Scientist: The nanobody covers a mostly helical surface of a DUF86 domain-containing protein from a Gammaproteobacteria bacterium, where hydrophobic side chains lie among charged ones.

The target is MLDMLNASREAIKFVNGLTYEEFCENRMSQFAVWKSLEIVGEAASRVNIQTKETNAHIPWADIVGMRKHLVHEYFRINLLRVWETVKRDIPILVSQLETLVPPDDE

The starting nanobody is QVQLQESGGGLVQAGGSLRLSCTTSGLTLSEYTLSWFRQAPGEEREFVGAIYWGSDSPDYADSVKGRFTISRDNAKNTFYLQMNSLKTEDTAVYYCAAVGAFLRSLRDDPDYWGQGTQVTVSS

Here is the predicted structure of the unmutated complex.
Amino acid sequence: MLDMLNASREAIKFVNGLTYEEFCENRMSQFAVWKSLEIVGEAASRVNIQTKETNAHIPWADIVGMRKHLVHEYFRINLLRVWETVKRDIPILVSQLETLVPPDDE
Amino acid sequence: QVQLQESGGGLVQAGGSLRLSCTTSGLTLSEYTLSWFRQAPGEEREFVGAIYWGSDSPDYADSVKGRFTISRDNAKNTFYLQMNSLKTEDTAVYYCAAVGAFLRSLRDDPDYWGQGTQVTVSS
């Protein structure tokens, strides 16, 4: 779960201060976000079933499935869906994960 | 077999109030972003508002802000549209929708739709 939280926070940082138009013109930001979301999905696949069951309000199947779509859609990037994910879904996920992962020294 | 069914539509006078319900089956309501759309005759379907899968803070179209409220009751598998201060331009068929999270657009990618309920606001 810490890996999910860290990668989610990184995705937010990579779009911070950008408009959607600027994101569409910034290939470095696009690839950074793409990779961060892949890590989120991979880390979600490694969360044990008991944790997923006690947090059933988190859409675990969609998060795990996101990695599959990102890997297979290399030539068909839908930047609006990626943008909406980082601007809408990722902040919600961070909020949920912060209640589950105790704060530590950084 | 996911089903969404709107209810609560009808005829109401301008300035009045109406509450729509969307009863769902076959899904875990808390995992979805839940939205309302409307379509007046001869017009394209218009986003009204949504309540997101992990948030209690709904988002609304500018045309309905301050007048409409979205809420949900996960125990009843139902979510609602409370419509206050209704105007004649609010007359439309209202649809509920559910969309999965992540790599989805609220307008273009709803996974499930209701059949619609008519709301008519008379002057």

Colleague: Every complex here is a computer model, so every binding outcome is a prediction. Numbering runs sequentially along each chain, without an antibody scheme. Replaced residues belong to the binder, and the residues they touch belong to the target. Each design is compared with the parent, the best so far.

Scientist: In CDR3, G100 grazes target D62 and L106 packs against R88. How do G100->R and L106->I affect the favourability of binding?

Colleague: It is predicted to rise, and this becomes the parent. R100 forms a salt bridge with D62, while I106 keeps R88 and adds a backbone hydrogen bond to E84. Either could outweigh binder R107 now approaching the like-charged target R88.

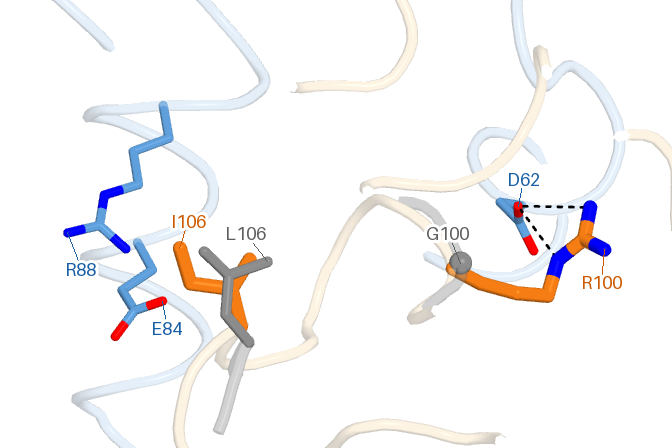
G100->R and L106->I near D62, E84 and R88, with old side chains gray, new ones orange and target residues blue. In every panel, a dashed line is a polar contact in that particular model; the discussion ignores those that don't recur across predictions.

Scientist: The backbone of G54, in CDR2, hydrogen-bonds to Q96. In CDR3, L103's bonds to T85, while its side chain meets M66, L70 and V82. Is binding worse with G54->P and L103->P?

Colleague: Yes, far worse in the prediction, with no reliable pose. Proline lacks an amide hydrogen and restricts the backbone, which may disrupt either contact.

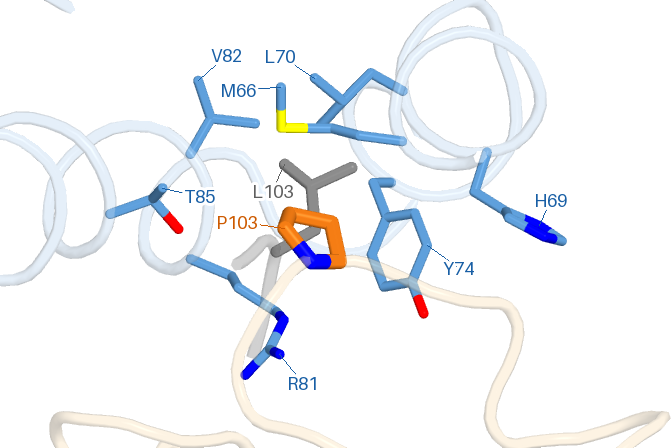
L103->P near target M66, L70, V82 and T85.

Scientist: Neighbouring F102 sits among P59, I63, M66, T85, D89 and L93. Does the binder bind better with F102->G and L103->F?

Colleague: No, it is predicted to bind far worse and cannot be placed confidently. Removing the F102 ring probably empties a largely hydrophobic pocket, though the replacements aren't separated.

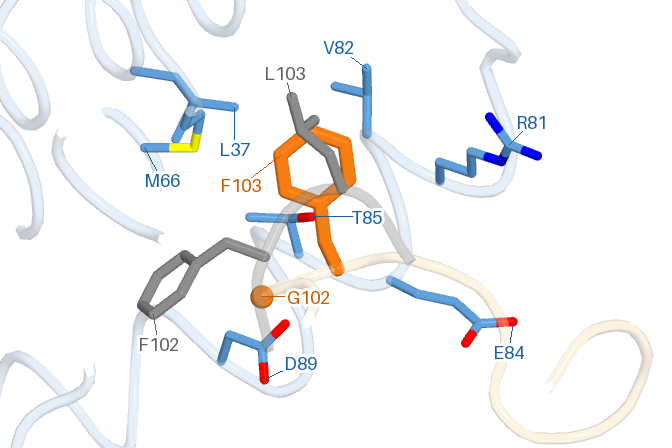
F102->G and L103->F on the parent's pose, near target M66, V82, T85 and D89.

Scientist: In CDR2, W53 lies against P59, I92 and L93 and hydrogen-bonds to D89. Are W53->M and G54->I an improvement or a regression?

Colleague: A large predicted regression, with the docking uncertain. Methionine cannot supply the indole's hydrogen bond, and isoleucine may strain the loop.

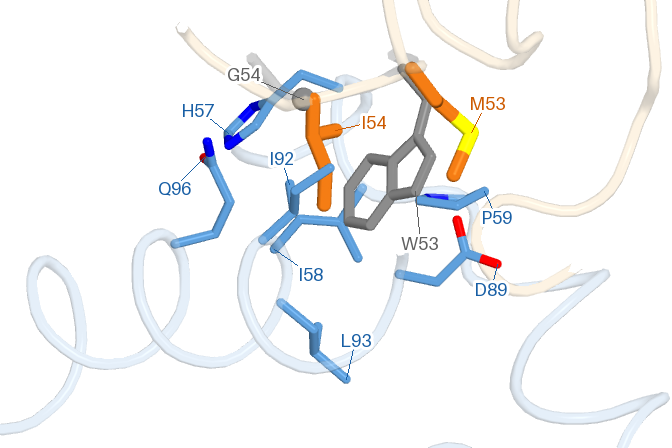
W53->M and G54->I on the parent's pose, near target P59, D89, I92 and Q96.

Scientist: CDR3's S105 hydrogen-bonds to E84. Might S105->G, with F102->H in the pocket, bind more poorly?

Colleague: Yes, much poorer binding is expected, and no dependable pose emerges. Histidine may be too polar there, and glycine gives up serine's hydroxyl.

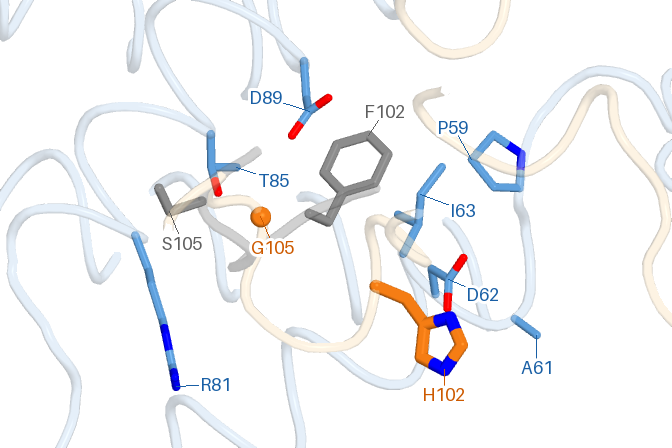
F102->H and S105->G on the parent's pose, near target P59, I63, T85 and D89.

Scientist: Do W53->Y and I106->R, replacing residues that touch D89 and R88 respectively, sacrifice binding strength?

Colleague: Yes, heavily in the prediction, leaving the placement unresolved. Tyrosine may fit less well than tryptophan, and the arginine could repel target R88.

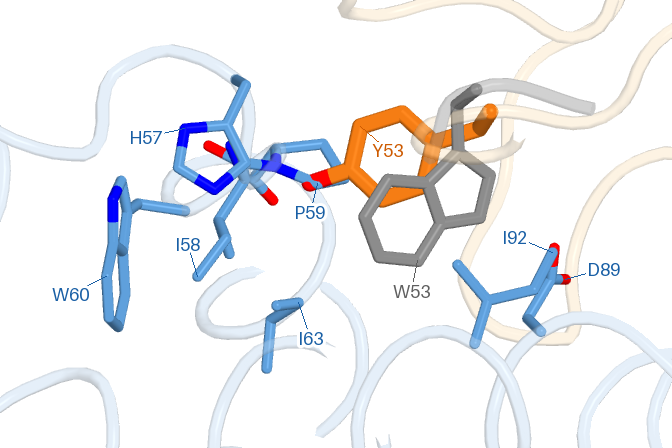
W53->Y on the parent's pose, near target P59, D89 and I92.

Scientist: Y52 in CDR2 rests on R88 and I92, while R104 in CDR3 only brushes R81, E84 and T85. What do Y52->A and R104->I do to binding?

Colleague: Predicted favourability drops sharply, without a trustworthy pose. Losing tyrosine's packing is plausible as a cause, but R104 could also support the loop.

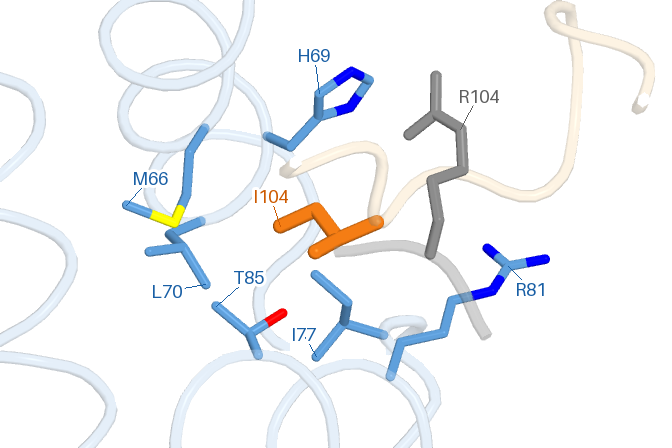
R104->I on the parent's pose, near target M66, L70, R81 and T85.

Scientist: CDR2's S55 touches I92. Does pairing S55->Y with L103->F, beside M66 and L70, make a worse binder?

Colleague: Yes, a far worse one is predicted. Tyrosine may crowd I92, but with no credible pose, contacts can't settle which replacement matters.

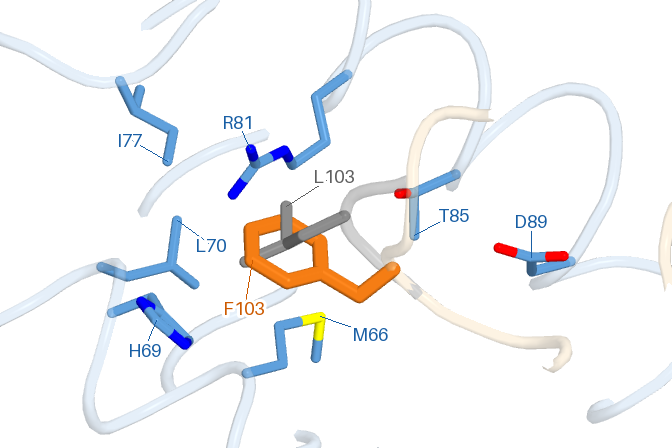
L103->F near target M66, H69, L70 and T85.

Scientist: Binder D59, in CDR2, only skims target R88. Is binding better with D59->Y and the pocket replacement F102->W?

Colleague: No, far worse is expected, and the pose is in doubt. Tryptophan may overfill the pocket, and a negative charge near R88 is lost.

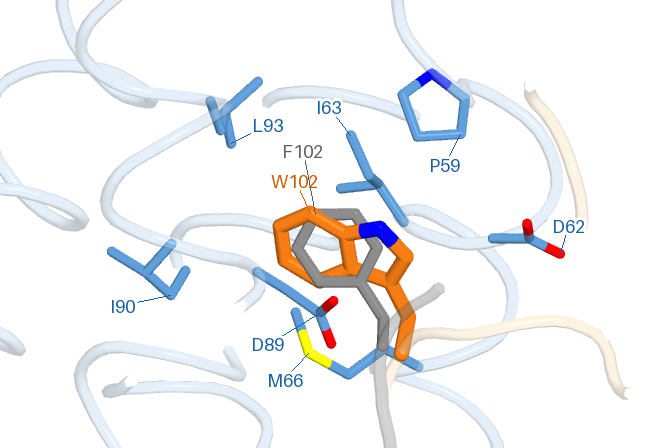
F102->W near target P59, I63, M66 and L93.

Scientist: D108 in CDR3 has only slight contact with L80. Do D108->N and S55->N, beside I92, improve on the parent or regress?

Colleague: Neither; the design is predicted to perform on par, so the parent stays. Both asparagines keep the old contacts, suggesting these positions tolerate modest polar replacements.

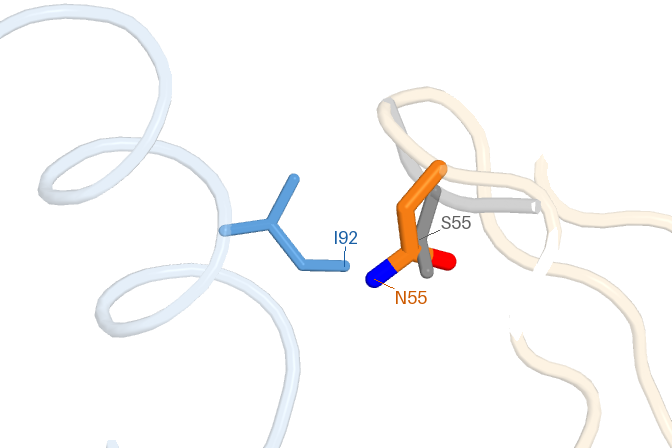
S55->N beside target I92.

Scientist: E31 in CDR1 grazes A56 and P59, and A101 in CDR3 grazes P59, D62 and D89. Should we expect poorer binding from E31->L and A101->P?

Colleague: No, it should bind better, and both carry forward. L31 packs against H57 and P59, and P101 against P59, although I106 leaves R88. Nonpolar cover probably suits this target loop, and proline may stiffen CDR3.

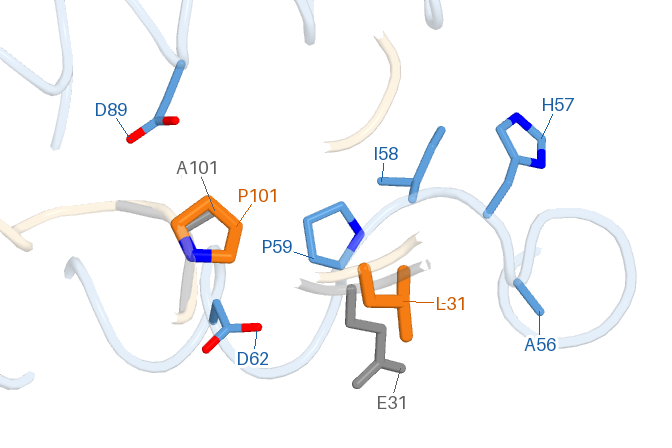
E31->L and A101->P near target H57, P59 and D62.

Scientist: CDR3's D109 forms a salt bridge with R81, which R104 brushes. Do R104->L and D109->S cost binding strength?

Colleague: Yes, predicted strength falls. The bridge disappears, and L104 takes over M66, L70 and V82 from L103, suggesting a shifted loop. Binder R107 also ends up against target R76, a like charge.

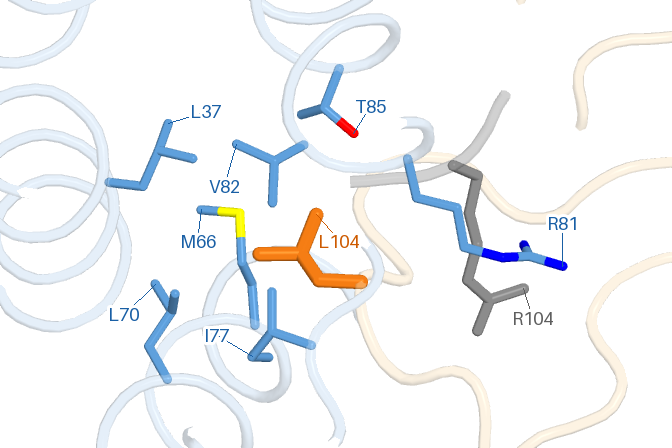
R104->L near target M66, L70 and V82, with the parent laid onto the new pose.

Scientist: How does favourability respond to F102->Y in the pocket and S105->Y at the E84 hydrogen bond?

Colleague: It goes down in the prediction. Y105 packs along L80, R81 and E84, but Y102 loses L93. Binder Y52, W53 and G54 lose I92, L93 and Q96 respectively, so the added pocket hydroxyl may displace CDR2.

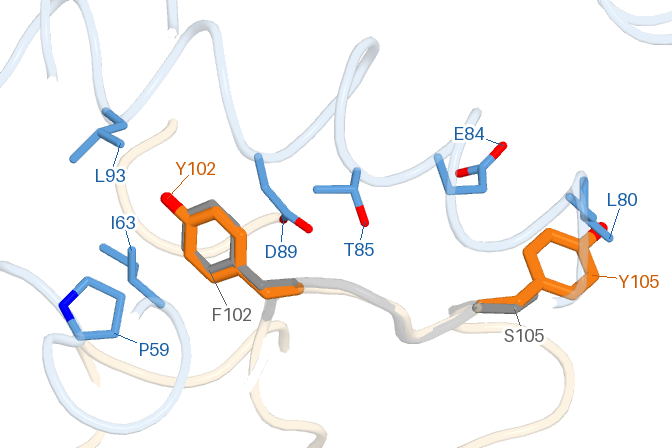
F102->Y and S105->Y near target I63, L80, E84 and L93.

Scientist: W53 and G54 hydrogen-bond to D89 and Q96. Is the binder worse with W53->I and G54->W?

Colleague: Yes, far worse by prediction. I53 keeps only P59. W54 reaches P59, I92 and L93 and bonds to H57's backbone, but both original hydrogen bonds go, and binder Y52 and S55 leave I92. The relocated indole apparently cannot compensate.

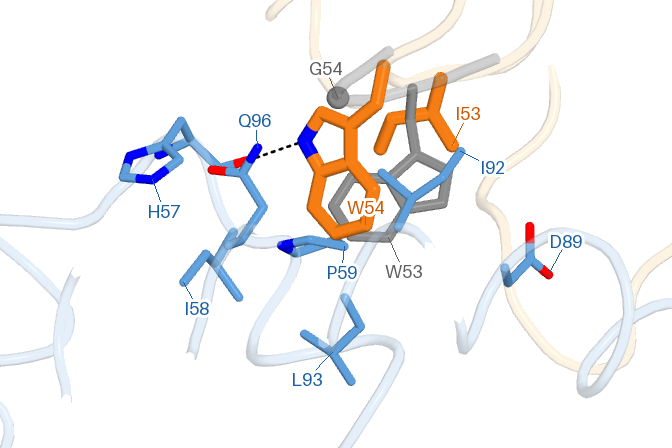
W53->I and G54->W near target H57, P59, D89 and Q96.

Scientist: R100 pairs with D62, and F102 reaches L93. Do R100->G and F102->Y give better binding?

Colleague: No, much worse is predicted. G100 has no stable contact, though binder R104 picks up D62. Y102 again misses L93 and CDR2 loses the same contacts, which points toward the tyrosine, probably compounded by losing R100.

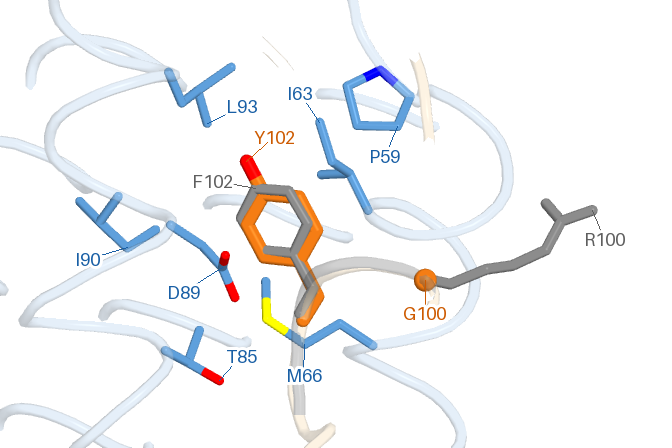
R100->G and F102->Y near target P59, I63, D89 and L93.

Scientist: L103 still meets M66, L70 and V82, and S105 bonds to E84. Are L103->F and S105->T an improvement or a regression?

Colleague: A predicted improvement, giving a new parent. F103 keeps leucine's contacts and adds H69, N78 and R81, while T105 trades the hydrogen bond for packing on L80, R81 and E84. Both seem to fill available space. The earlier losses with F103 may therefore reflect its partner replacements, though the parent differed too.

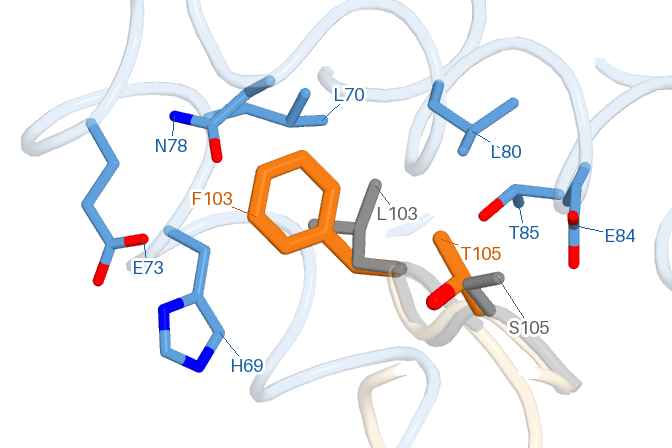
L103->F and S105->T near target H69, L70, L80 and E84.

Scientist: Might F102->Y in the pocket, with D109->E at the R81 salt bridge, weaken binding?

Colleague: Yes, far poorer binding is expected. E109 makes no lasting contact despite keeping its charge, and binder D108 takes R81. Once more, Y102 and W53 lose L93 and G54 loses Q96, strengthening the suspicion about the hydroxyl.

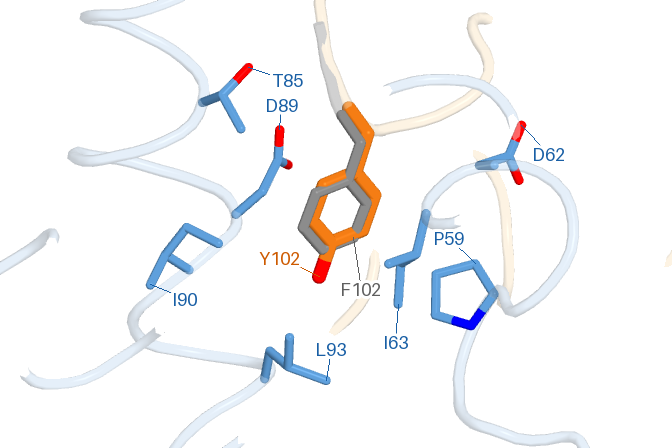
F102->Y near target P59, I63, D89 and L93.

Scientist: P101 rests on P59, and F102's backbone bonds to D89. Do P101->S and F102->P sacrifice strength?

Colleague: Yes, a large loss is predicted, with no convincing pose. Proline at 102 removes both the ring and the amide hydrogen, probably undoing the anchor.

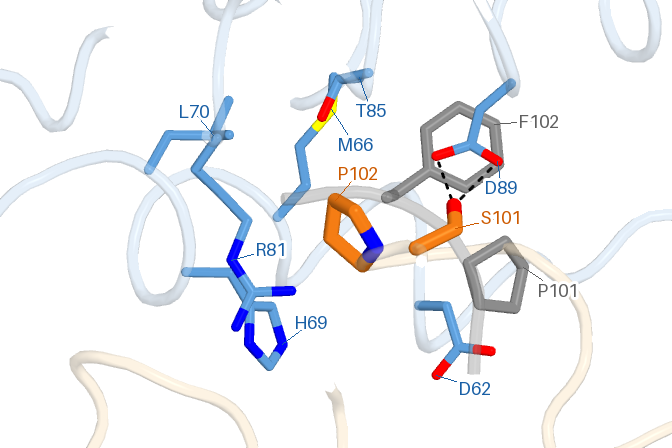
P101->S and F102->P near target D62, M66, T85 and D89.

Scientist: Which design is best overall?

Colleague: The one carrying E31->L, G100->R, A101->P, L103->F, S105->T and L106->I. It is predicted to bind far better than the start, with a confidently modelled interface.

Its sequence is QVQLQESGGGLVQAGGSLRLSCTTSGLTLSLYTLSWFRQAPGEEREFVGAIYWGSDSPDYADSVKGRFTISRDNAKNTFYLQMNSLKTEDTAVYYCAAVRPFFRTIRDDPDYWGQGTQVTVSS

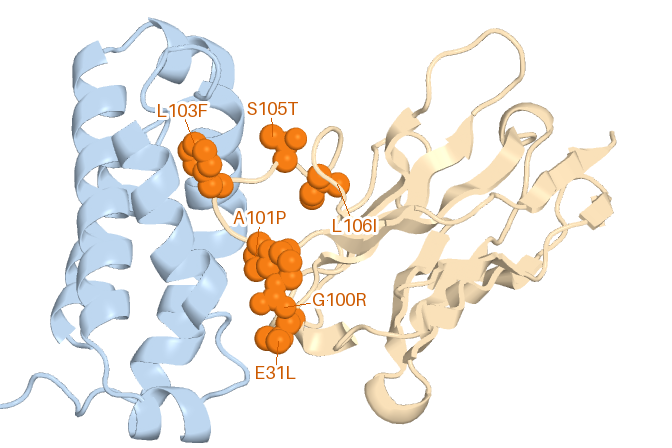
The final complex, target pale blue and binder pale orange, with side chains that differ from the start as orange spheres.

Scientist: What does this target want from a binder?

Colleague: The predictions favor a hydrophobic, aromatic centre: F102 among target P59, I63, M66 and L93, F103 over M66, L70 and V82, and W53 beside I92, hydrogen-bonded to D89. Around it, they favor Y52 on R88, glycine at 54 for the backbone bond to Q96, nonpolar L31 and P101 on P59, and compact T105 and I106 near E84. Binder R100, D109 and D59 supply opposite charges for target D62, R81 and R88.

Replacements came in pairs, so individual credit is uncertain. Still, every design that replaces F102, W53, G54 or D109 is predicted to bind worse. Avoid disturbing those positions, even with a replacement as small as an added hydroxyl at 102.